Substitutions in a minibinder against a Streptomyces DUF7848 protein

The target was a DUF7848 domain-containing protein from an unclassified Streptomyces, possibly just one domain of it: MPQRPSETGTGGKSRSYRFREFTLIPDDLPDAEPVTHALQCAVCEDQGDAKTDLAAAKAWAVRHLRSNPEHFTYRHIVQRPYRFQPGAWQ

The starting design was a 64-residue minibinder: YWMMMMIWRGRTEKEELEALMDTLIDTGVSLAEKAKGKDREKIIKQFVETYEEMLEELEELRKE

Here is the predicted structure of the unmutated complex.
């Protein structure tokens, strides 16, 4: 790795050097946004409503196929919330 | 022991229905891809109607 470890040396004090580790984790807190699912037609790009129930999200796609019998390819769109979890200041 | 089996069985009922709904889609789409014209439309209509009935059943199981 060609990077230098730090832009500021051991001289003088620098407030830009306060450091706090974070991890990016799924947001499973009780009030977090829910995981949602939607299906989007890959042929015409029409998209169903987002649902927390995947079977309900798929219902749109099967109805779309009934109306568009040649549209066989779909994208599964998942929205999963994440958050940074702060650690201690270093 | 028996309590674990009953709880697992209840969750499995919903998950089994969901798996059957996925199988219905896979089977229906496979048959529809091989069919043409009105046969394709009939195949799609049939499995869509069945899927919607299974979704209603799934929603009822979730209220229990």
């Amino acid at each position: 790795m060609p990077q230098r470890p730090s832009e500021t040396g051991t001289g003088g004090k620098s407030r830009s050097y306060r450091f706090r580790e974070f991890t990016l984790i799924p947001d499973d807190l009780p009030d977090a946004e829910p995981v949602t699912h939607a299906l989007q037609c890959a042929v015409c790009e029409d998209q169903g409503d987002a649902k927390t129930d995947l079977a309900a999200a798929k219902a749109w796609a099967v109805r779309h196929l009934r109306s568009n019998p040649e549209h066989f390819t779909y994208r599964h769109i998942v929205q999963r919330p994440y958050r940074f979890q702060p650690g201690a200041w270093q | 022991y028996w309590m674990m089996m009953m709880i697992w069985r209840g969750r499995t009922e919903k998950e089994e229905l969901e798996a059957l709904m996925d199988t219905l889609i896979d089977t229906g789409v496979s048959l529809a891809e091989k069919a043409k014209g009105k046969d394709r439309e009939k195949i799609i209509k049939q499995f869509v109607e069945t899927y919607e009935e299974m979704l209603e059943e799934l929603e009822e199981l979730r209220k229990e």

The site was a helical stretch of the target and its flanking loops. Ala55, Ala56, Ala59, Val62 and Leu65 formed a nonpolar surface bordered by Lys58, Arg63 and Arg66, with Asp53 at one end and Pro69, Glu70 and Phe72 at the other. The binder faced it with its second and third helices. All structures and binding outcomes here were computed, not measured. Each mutant was made from the best design so far, the parent.

The first mutant was Phe47Val, in the binder's third helix, where the ring had rested against target Val62 and Leu65. What it produced was essentially unaltered predicted binding, and the parent stayed. The valine only grazed target Val62, and other contacts shifted. Binder Val29 reached target Leu65 and binder Arg40 paired with target Glu70, for example, while binder Glu49 lost target Arg66. Gains and losses may have cancelled.

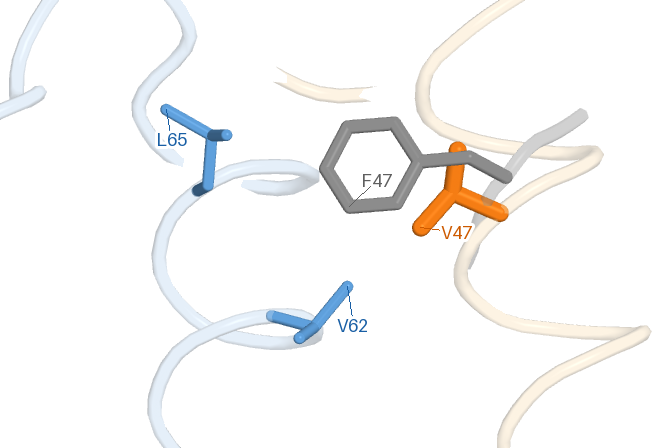
Phe47Val, with the old side chain in gray, the new one in orange, and target Val62 and Leu65 in blue. In every panel, a dashed line is a polar contact in that particular model; some don't hold up in repeat predictions, and the text doesn't count them.

Ile44Arg and Glu49His came together in the third helix. The isoleucine had lain against target Leu65, Arg66 and Pro69, and the glutamate had formed a salt bridge with that arginine. According to the prediction, this mutant bound far worse than the parent, and it was dropped. It could not be placed reliably on the target. A positive charge beside target Arg66 and the loss of the acidic partner were both plausible causes.

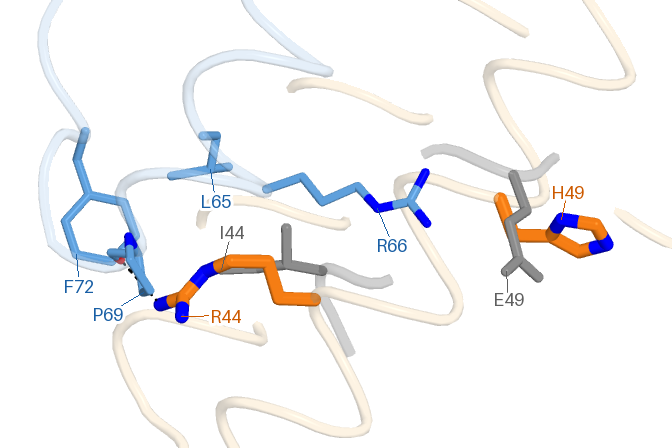
Ile44Arg and Glu49His with target Leu65, Arg66, Pro69 and Phe72.

Ile44Val with Glu52Tyr trimmed the same isoleucine and replaced a third-helix glutamate that had leaned on target Arg63 and paired with its charge. From what the model said, the pair likely diminished binding greatly, so the parent was retained. No dependable pose emerged. Losing the salt bridge looked the more drastic change chemically, but the shorter side chain at position 44 could also have contributed.

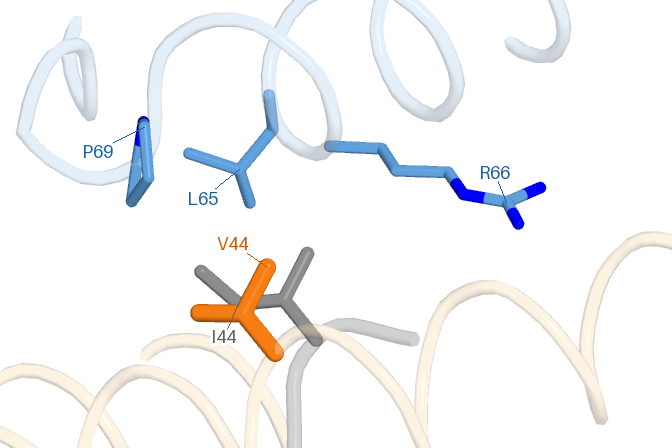
Ile44Val with target Leu65, Arg66 and Pro69.

Leu55Ala shortened a third-helix side chain that had covered target Ala55 and Ala56. Applied to this binder, it was predicted to be highly detrimental and was not kept. The model found no convincing arrangement for the complex. Alanines project very little, so the binder probably had to supply the reach and bulk for packing at this part of the target.

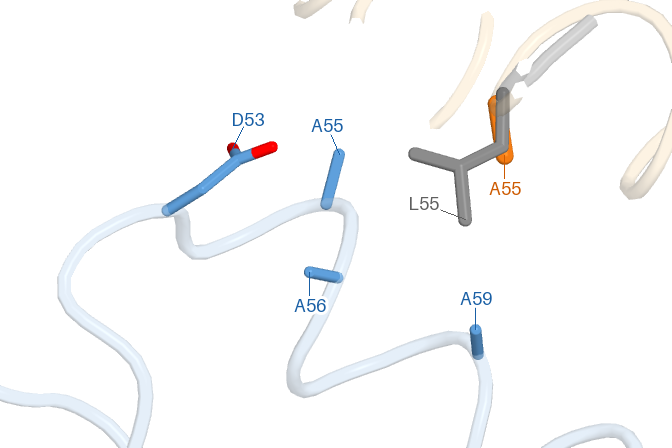
Leu55Ala, laid onto the parent's pose, with target Asp53, Ala55, Ala56 and Ala59.

Ile44Asp and Arg62Tyr changed opposite ends of the third helix, where the isoleucine had met target Leu65, Arg66 and Pro69 and the arginine had made a salt bridge with target Asp53. In the model, the combination seemed very unfavorable to binding, and it was discarded. Its placement was uncertain. Either putting a carboxylate into a largely nonpolar contact or removing the ion pair could have been responsible.

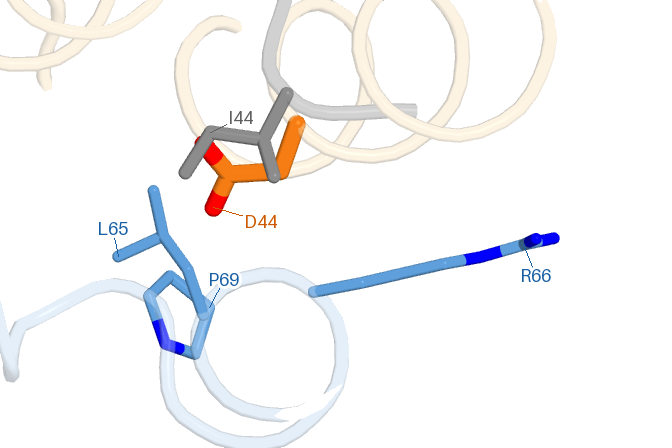
Ile44Asp, superimposed on the parent's pose, with target Leu65, Arg66 and Pro69.

Glu49Asp and Arg62Lys altered the third-helix residues that had formed salt bridges with target Arg66 and Asp53, respectively. Together they strengthened predicted binding, and this mutant became the parent. Both bridges survived, although the lysine no longer packed against target Asp53 as the arginine had. The shorter side chains may have made the same pairings more comfortably, but neither substitution could be credited alone.

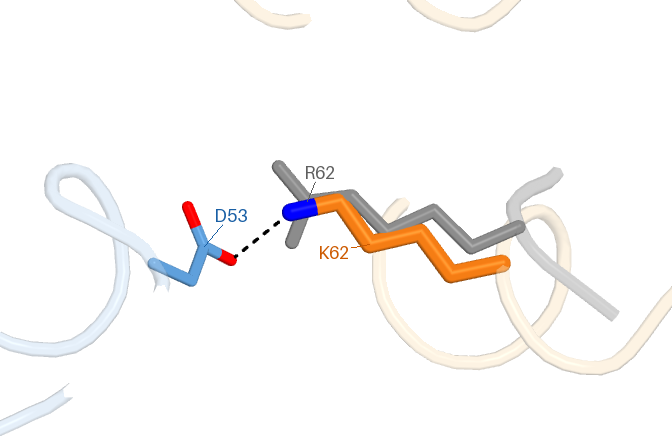
Arg62Lys with target Asp53.

Glu18His, in the second helix, replaced an acid that had sat near the similarly charged target Asp53. The result was much the same computed binding, so the parent was unchanged. The histidine made a hydrogen bond to that aspartate, while binder Leu55 lost contact with target Ala55. The one may have offset the other, or the original repulsion may have been mild.

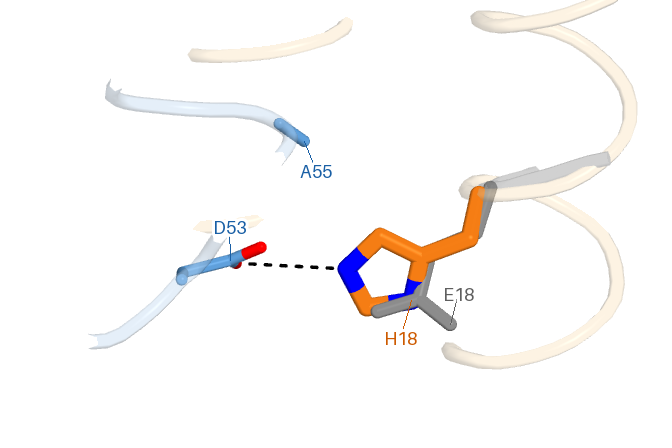
Glu18His with target Asp53 and Ala55.

Glu33Lys reversed the charge of a second-helix residue that had lain against target Phe72. The prediction had this mutant binding better than the parent, and it was carried forward. The lysine touched the same ring, and a salt bridge that binder Glu52 had made with target Arg66 in the parent disappeared. A lysine's methylenes and positive charge can suit an aromatic ring better than a carboxylate does, but the contacts alone did not explain the gain.

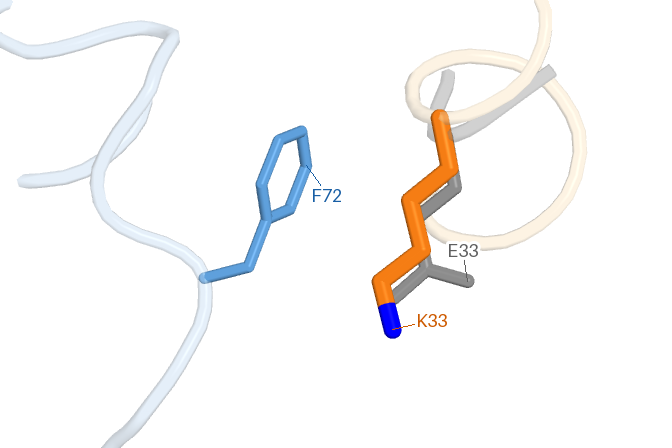
Glu33Lys with target Phe72.

Asp26Glu lengthened a second-helix acid that had made no consistent contact with the target. Going by the model, it likely had no effect on binding, and it was not adopted. The glutamate found no regular partner either, so the extra methylene presumably changed little that the target could sense.

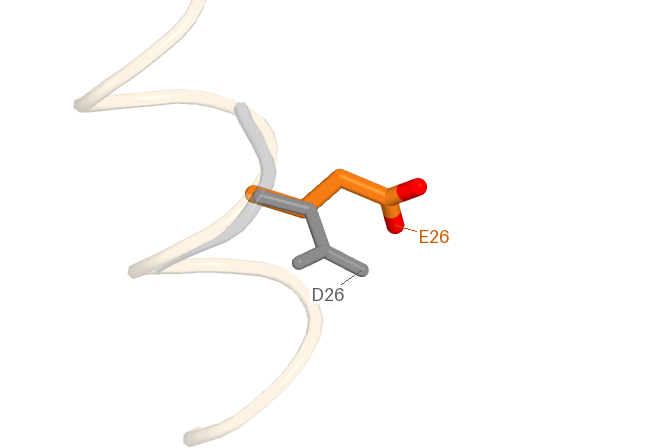
Asp26Glu, with no target residue near enough to draw.

Val48Ala reduced a third-helix side chain that had been seated against target Val62, Arg63 and Arg66. It was predicted to benefit binding, and the mutant became the new parent. The alanine only brushed target Val62 and Arg66, while binder Phe47 lost its packing on target Leu65 and binder Glu52 its packing on target Arg63. Lost contacts did not account for an improvement, though the branched valine may have been a little crowded between the helices.

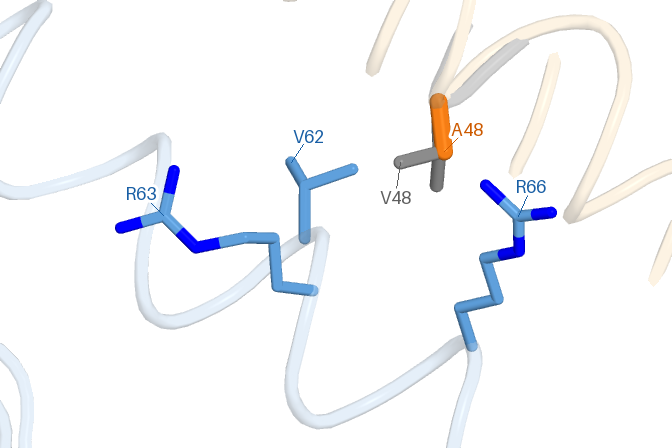
Val48Ala with target Val62, Arg63 and Arg66.

Met21Glu changed a second-helix residue that had just reached target Ala55. Placed in the parent, it appeared strongly unfavorable to modelled binding and was rejected. There was no trustworthy pose to inspect. The methionine's slight contact hardly explained so large a loss; perhaps a charge was poorly tolerated beside the nonpolar surface, or the methionine helped hold the binder's own helices together.

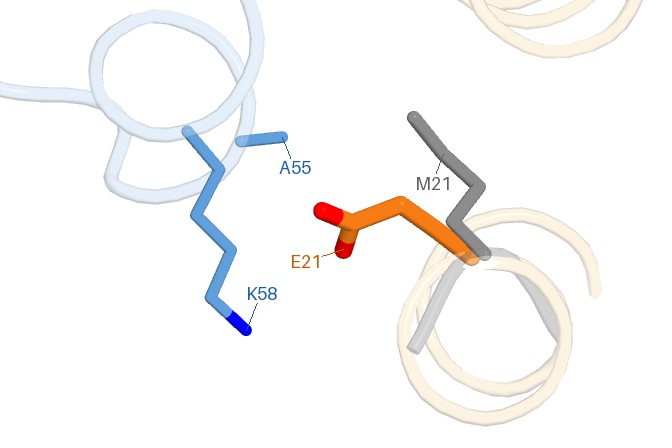
Met21Glu with target Ala55 and Lys58.

Thr27Val exchanged a hydroxyl for a methyl at a second-helix position with no persistent target contact. The substitution left predicted binding as it was, and the parent stood. The valine also stayed out of the interface, which was probably why its polarity mattered little.

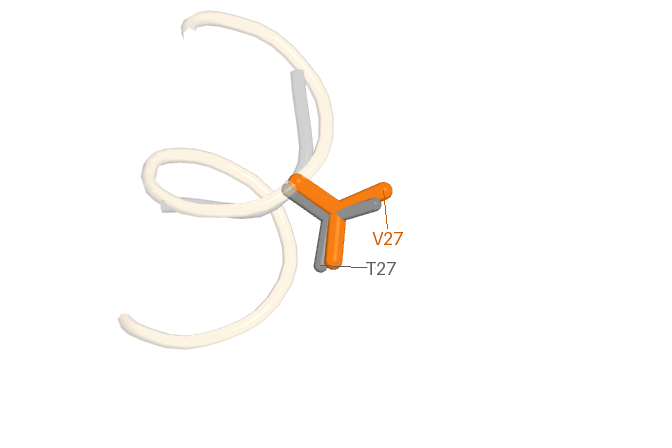
Thr27Val, with no target residue close enough to be shown.

Lys45Asp reversed a third-helix charge that had been lying against the likewise positive target Arg66. What came of it was no appreciable change in predicted binding, so the lysine was kept. The aspartate did form a salt bridge with that arginine. Its benefit may have been spent on lost packing and on stripping water from the charges.

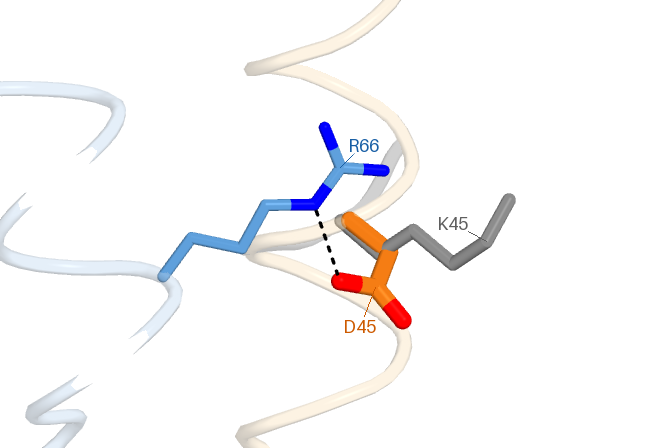
Lys45Asp with target Arg66.

Ile25Leu moved the branch point of a second-helix side chain that had contacted target Lys58 and Val62. By the prediction, the mutant bound about as well as the parent, which remained in place. The leucine kept target Val62 but gave up Lys58, suggesting that a similarly sized nonpolar group against the valine was sufficient.

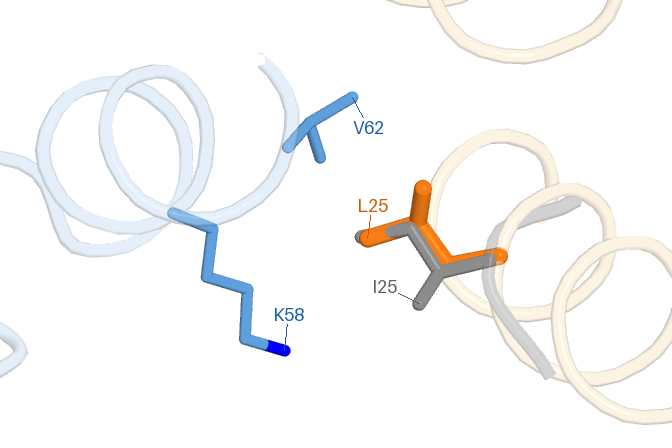
Ile25Leu with target Lys58 and Val62.

Glu41Lys switched the charge near the start of the third helix, where the glutamate had leaned on target Pro69. The model indicated that it likely made no difference to binding, and it was left behind. The lysine lay against the same proline, so this contact probably relied on the aliphatic stem common to both residues.

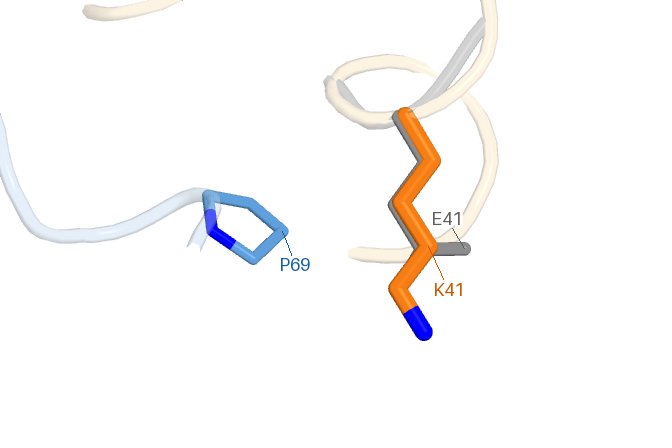
Glu41Lys with target Pro69.

Glu56Lys made the same exchange farther along the third helix, at a residue with no lasting target contact. In this binder it was predicted to be neutral, and the parent was retained. The lysine did not engage the target either, so its charge was presumably too remote or too solvated to count.

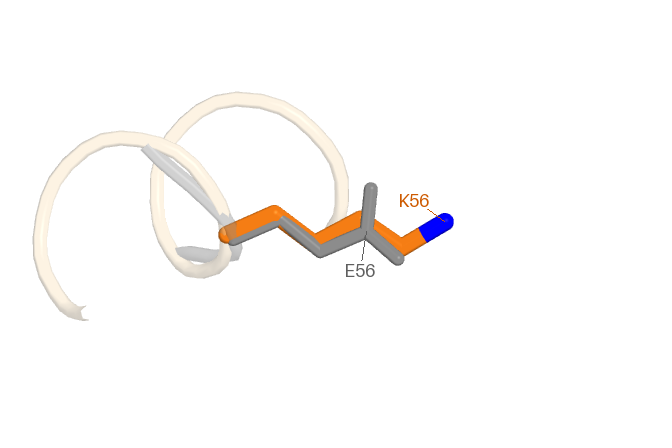
Glu56Lys, with no target residue within drawing distance.

Arg9Lys in the first helix was combined with Thr50Glu in the third; neither original residue had regularly touched the target. The pair seemed inconsequential for computed binding and was not carried forward. Both new side chains also lacked stable target contacts, the simplest explanation for the result.

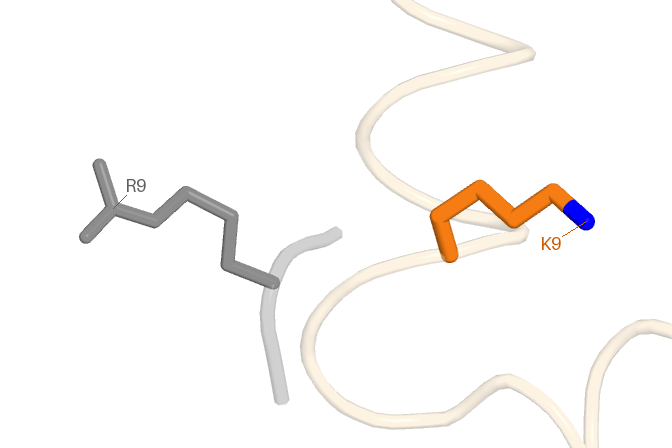
Arg9Lys, with the parent laid onto the mutant's pose and no target residue near enough to draw.

Ala48Glu put a longer, acidic side chain where the third-helix alanine had lightly touched target Val62 and Arg66. It weakened predicted binding severely, and the alanine stayed. Yet the glutamate packed against target Val62, Arg63 and Arg66 and formed a salt bridge with Arg66. With alanine preferred over both valine and glutamate, the likely reading was a tight space, where bulk and a partly buried charge cost more than an ion pair returned.

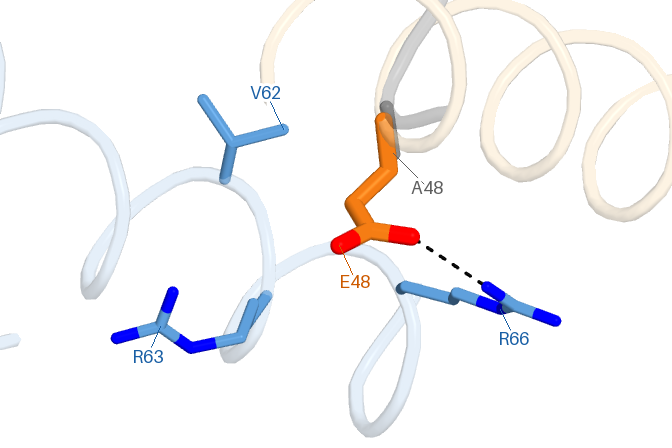
Ala48Glu with target Val62, Arg63 and Arg66.

Tyr51Arg replaced a third-helix tyrosine that had spanned target Lys58, Ala59 and Val62 and hydrogen-bonded to the backbone of target Ala55. It produced far weaker predicted binding and was set aside. The mutant could not be positioned with confidence. Arginine probably could not reproduce the ring's fit, and it would have brought a positive charge close to target Lys58.

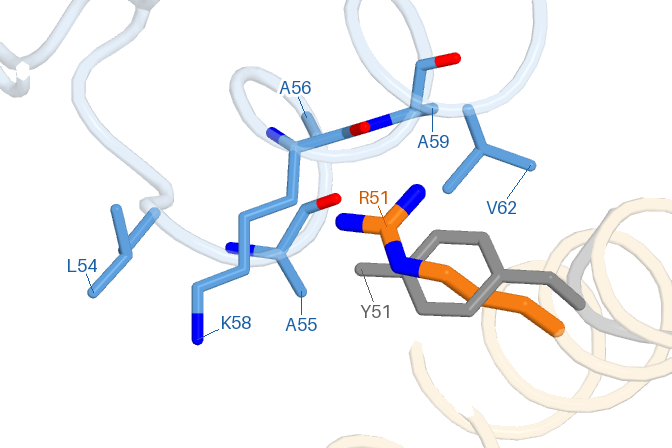
Tyr51Arg, laid onto the parent's pose, with target Leu54, Ala55, Ala56, Lys58, Ala59 and Val62.

The best design overall carried Glu33Lys, Val48Ala, Glu49Asp and Arg62Lys. It was predicted to bind far better than the starting design, and its interface was modelled with confidence.

Its sequence was: YWMMMMIWRGRTEKEELEALMDTLIDTGVSLAKKAKGKDREKIIKQFADTYEEMLEELEELKKE

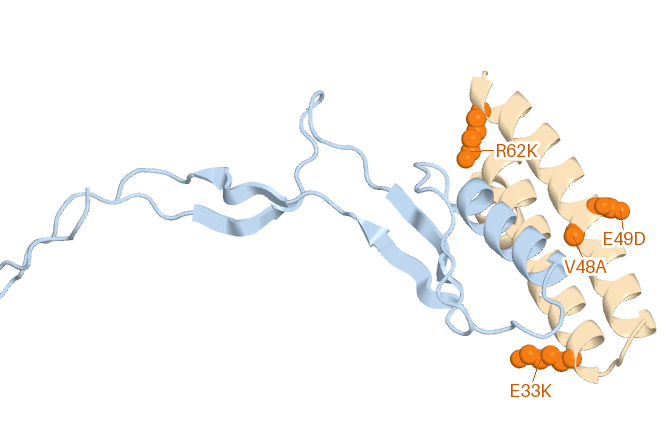
The whole final complex, with the target in pale blue, the binder in pale orange, and the side chains that differ from the start as orange spheres.

The predictions favored a binder that covered the target's nonpolar helical face with side chains of well-matched size. That meant tyrosine at binder position 51 for packing and a backbone hydrogen bond, leucine at 55 to reach the target's alanines, and a small alanine at 48. Binder Ile25 and Phe47 added cover for target Val62 and tolerated leucine and valine, respectively. Binder Ile44 looked worth keeping against target Leu65, Arg66 and Pro69, although it was never changed alone.

Around that center, the predictions favored lysine at binder position 33, which joined binder Val29, Ala32 and Arg40 against target Phe72. The best design also met the target's charges with opposite ones: binder Asp22 with target Lys58, binder Glu52 with target Arg63, binder Asp49 with target Arg66, and binder Lys62 with target Asp53. Of these, Asp49 and Lys62 were favored as a pair, and Asp22 was never varied. The binder substitutions to avoid were glutamate at 21 or 48, arginine at 51 and alanine at 55, along with combinations that changed Ile44 while removing a salt bridge. Adding a polar contact did not in itself improve predicted binding, and the substitutions tried away from the interface made little difference.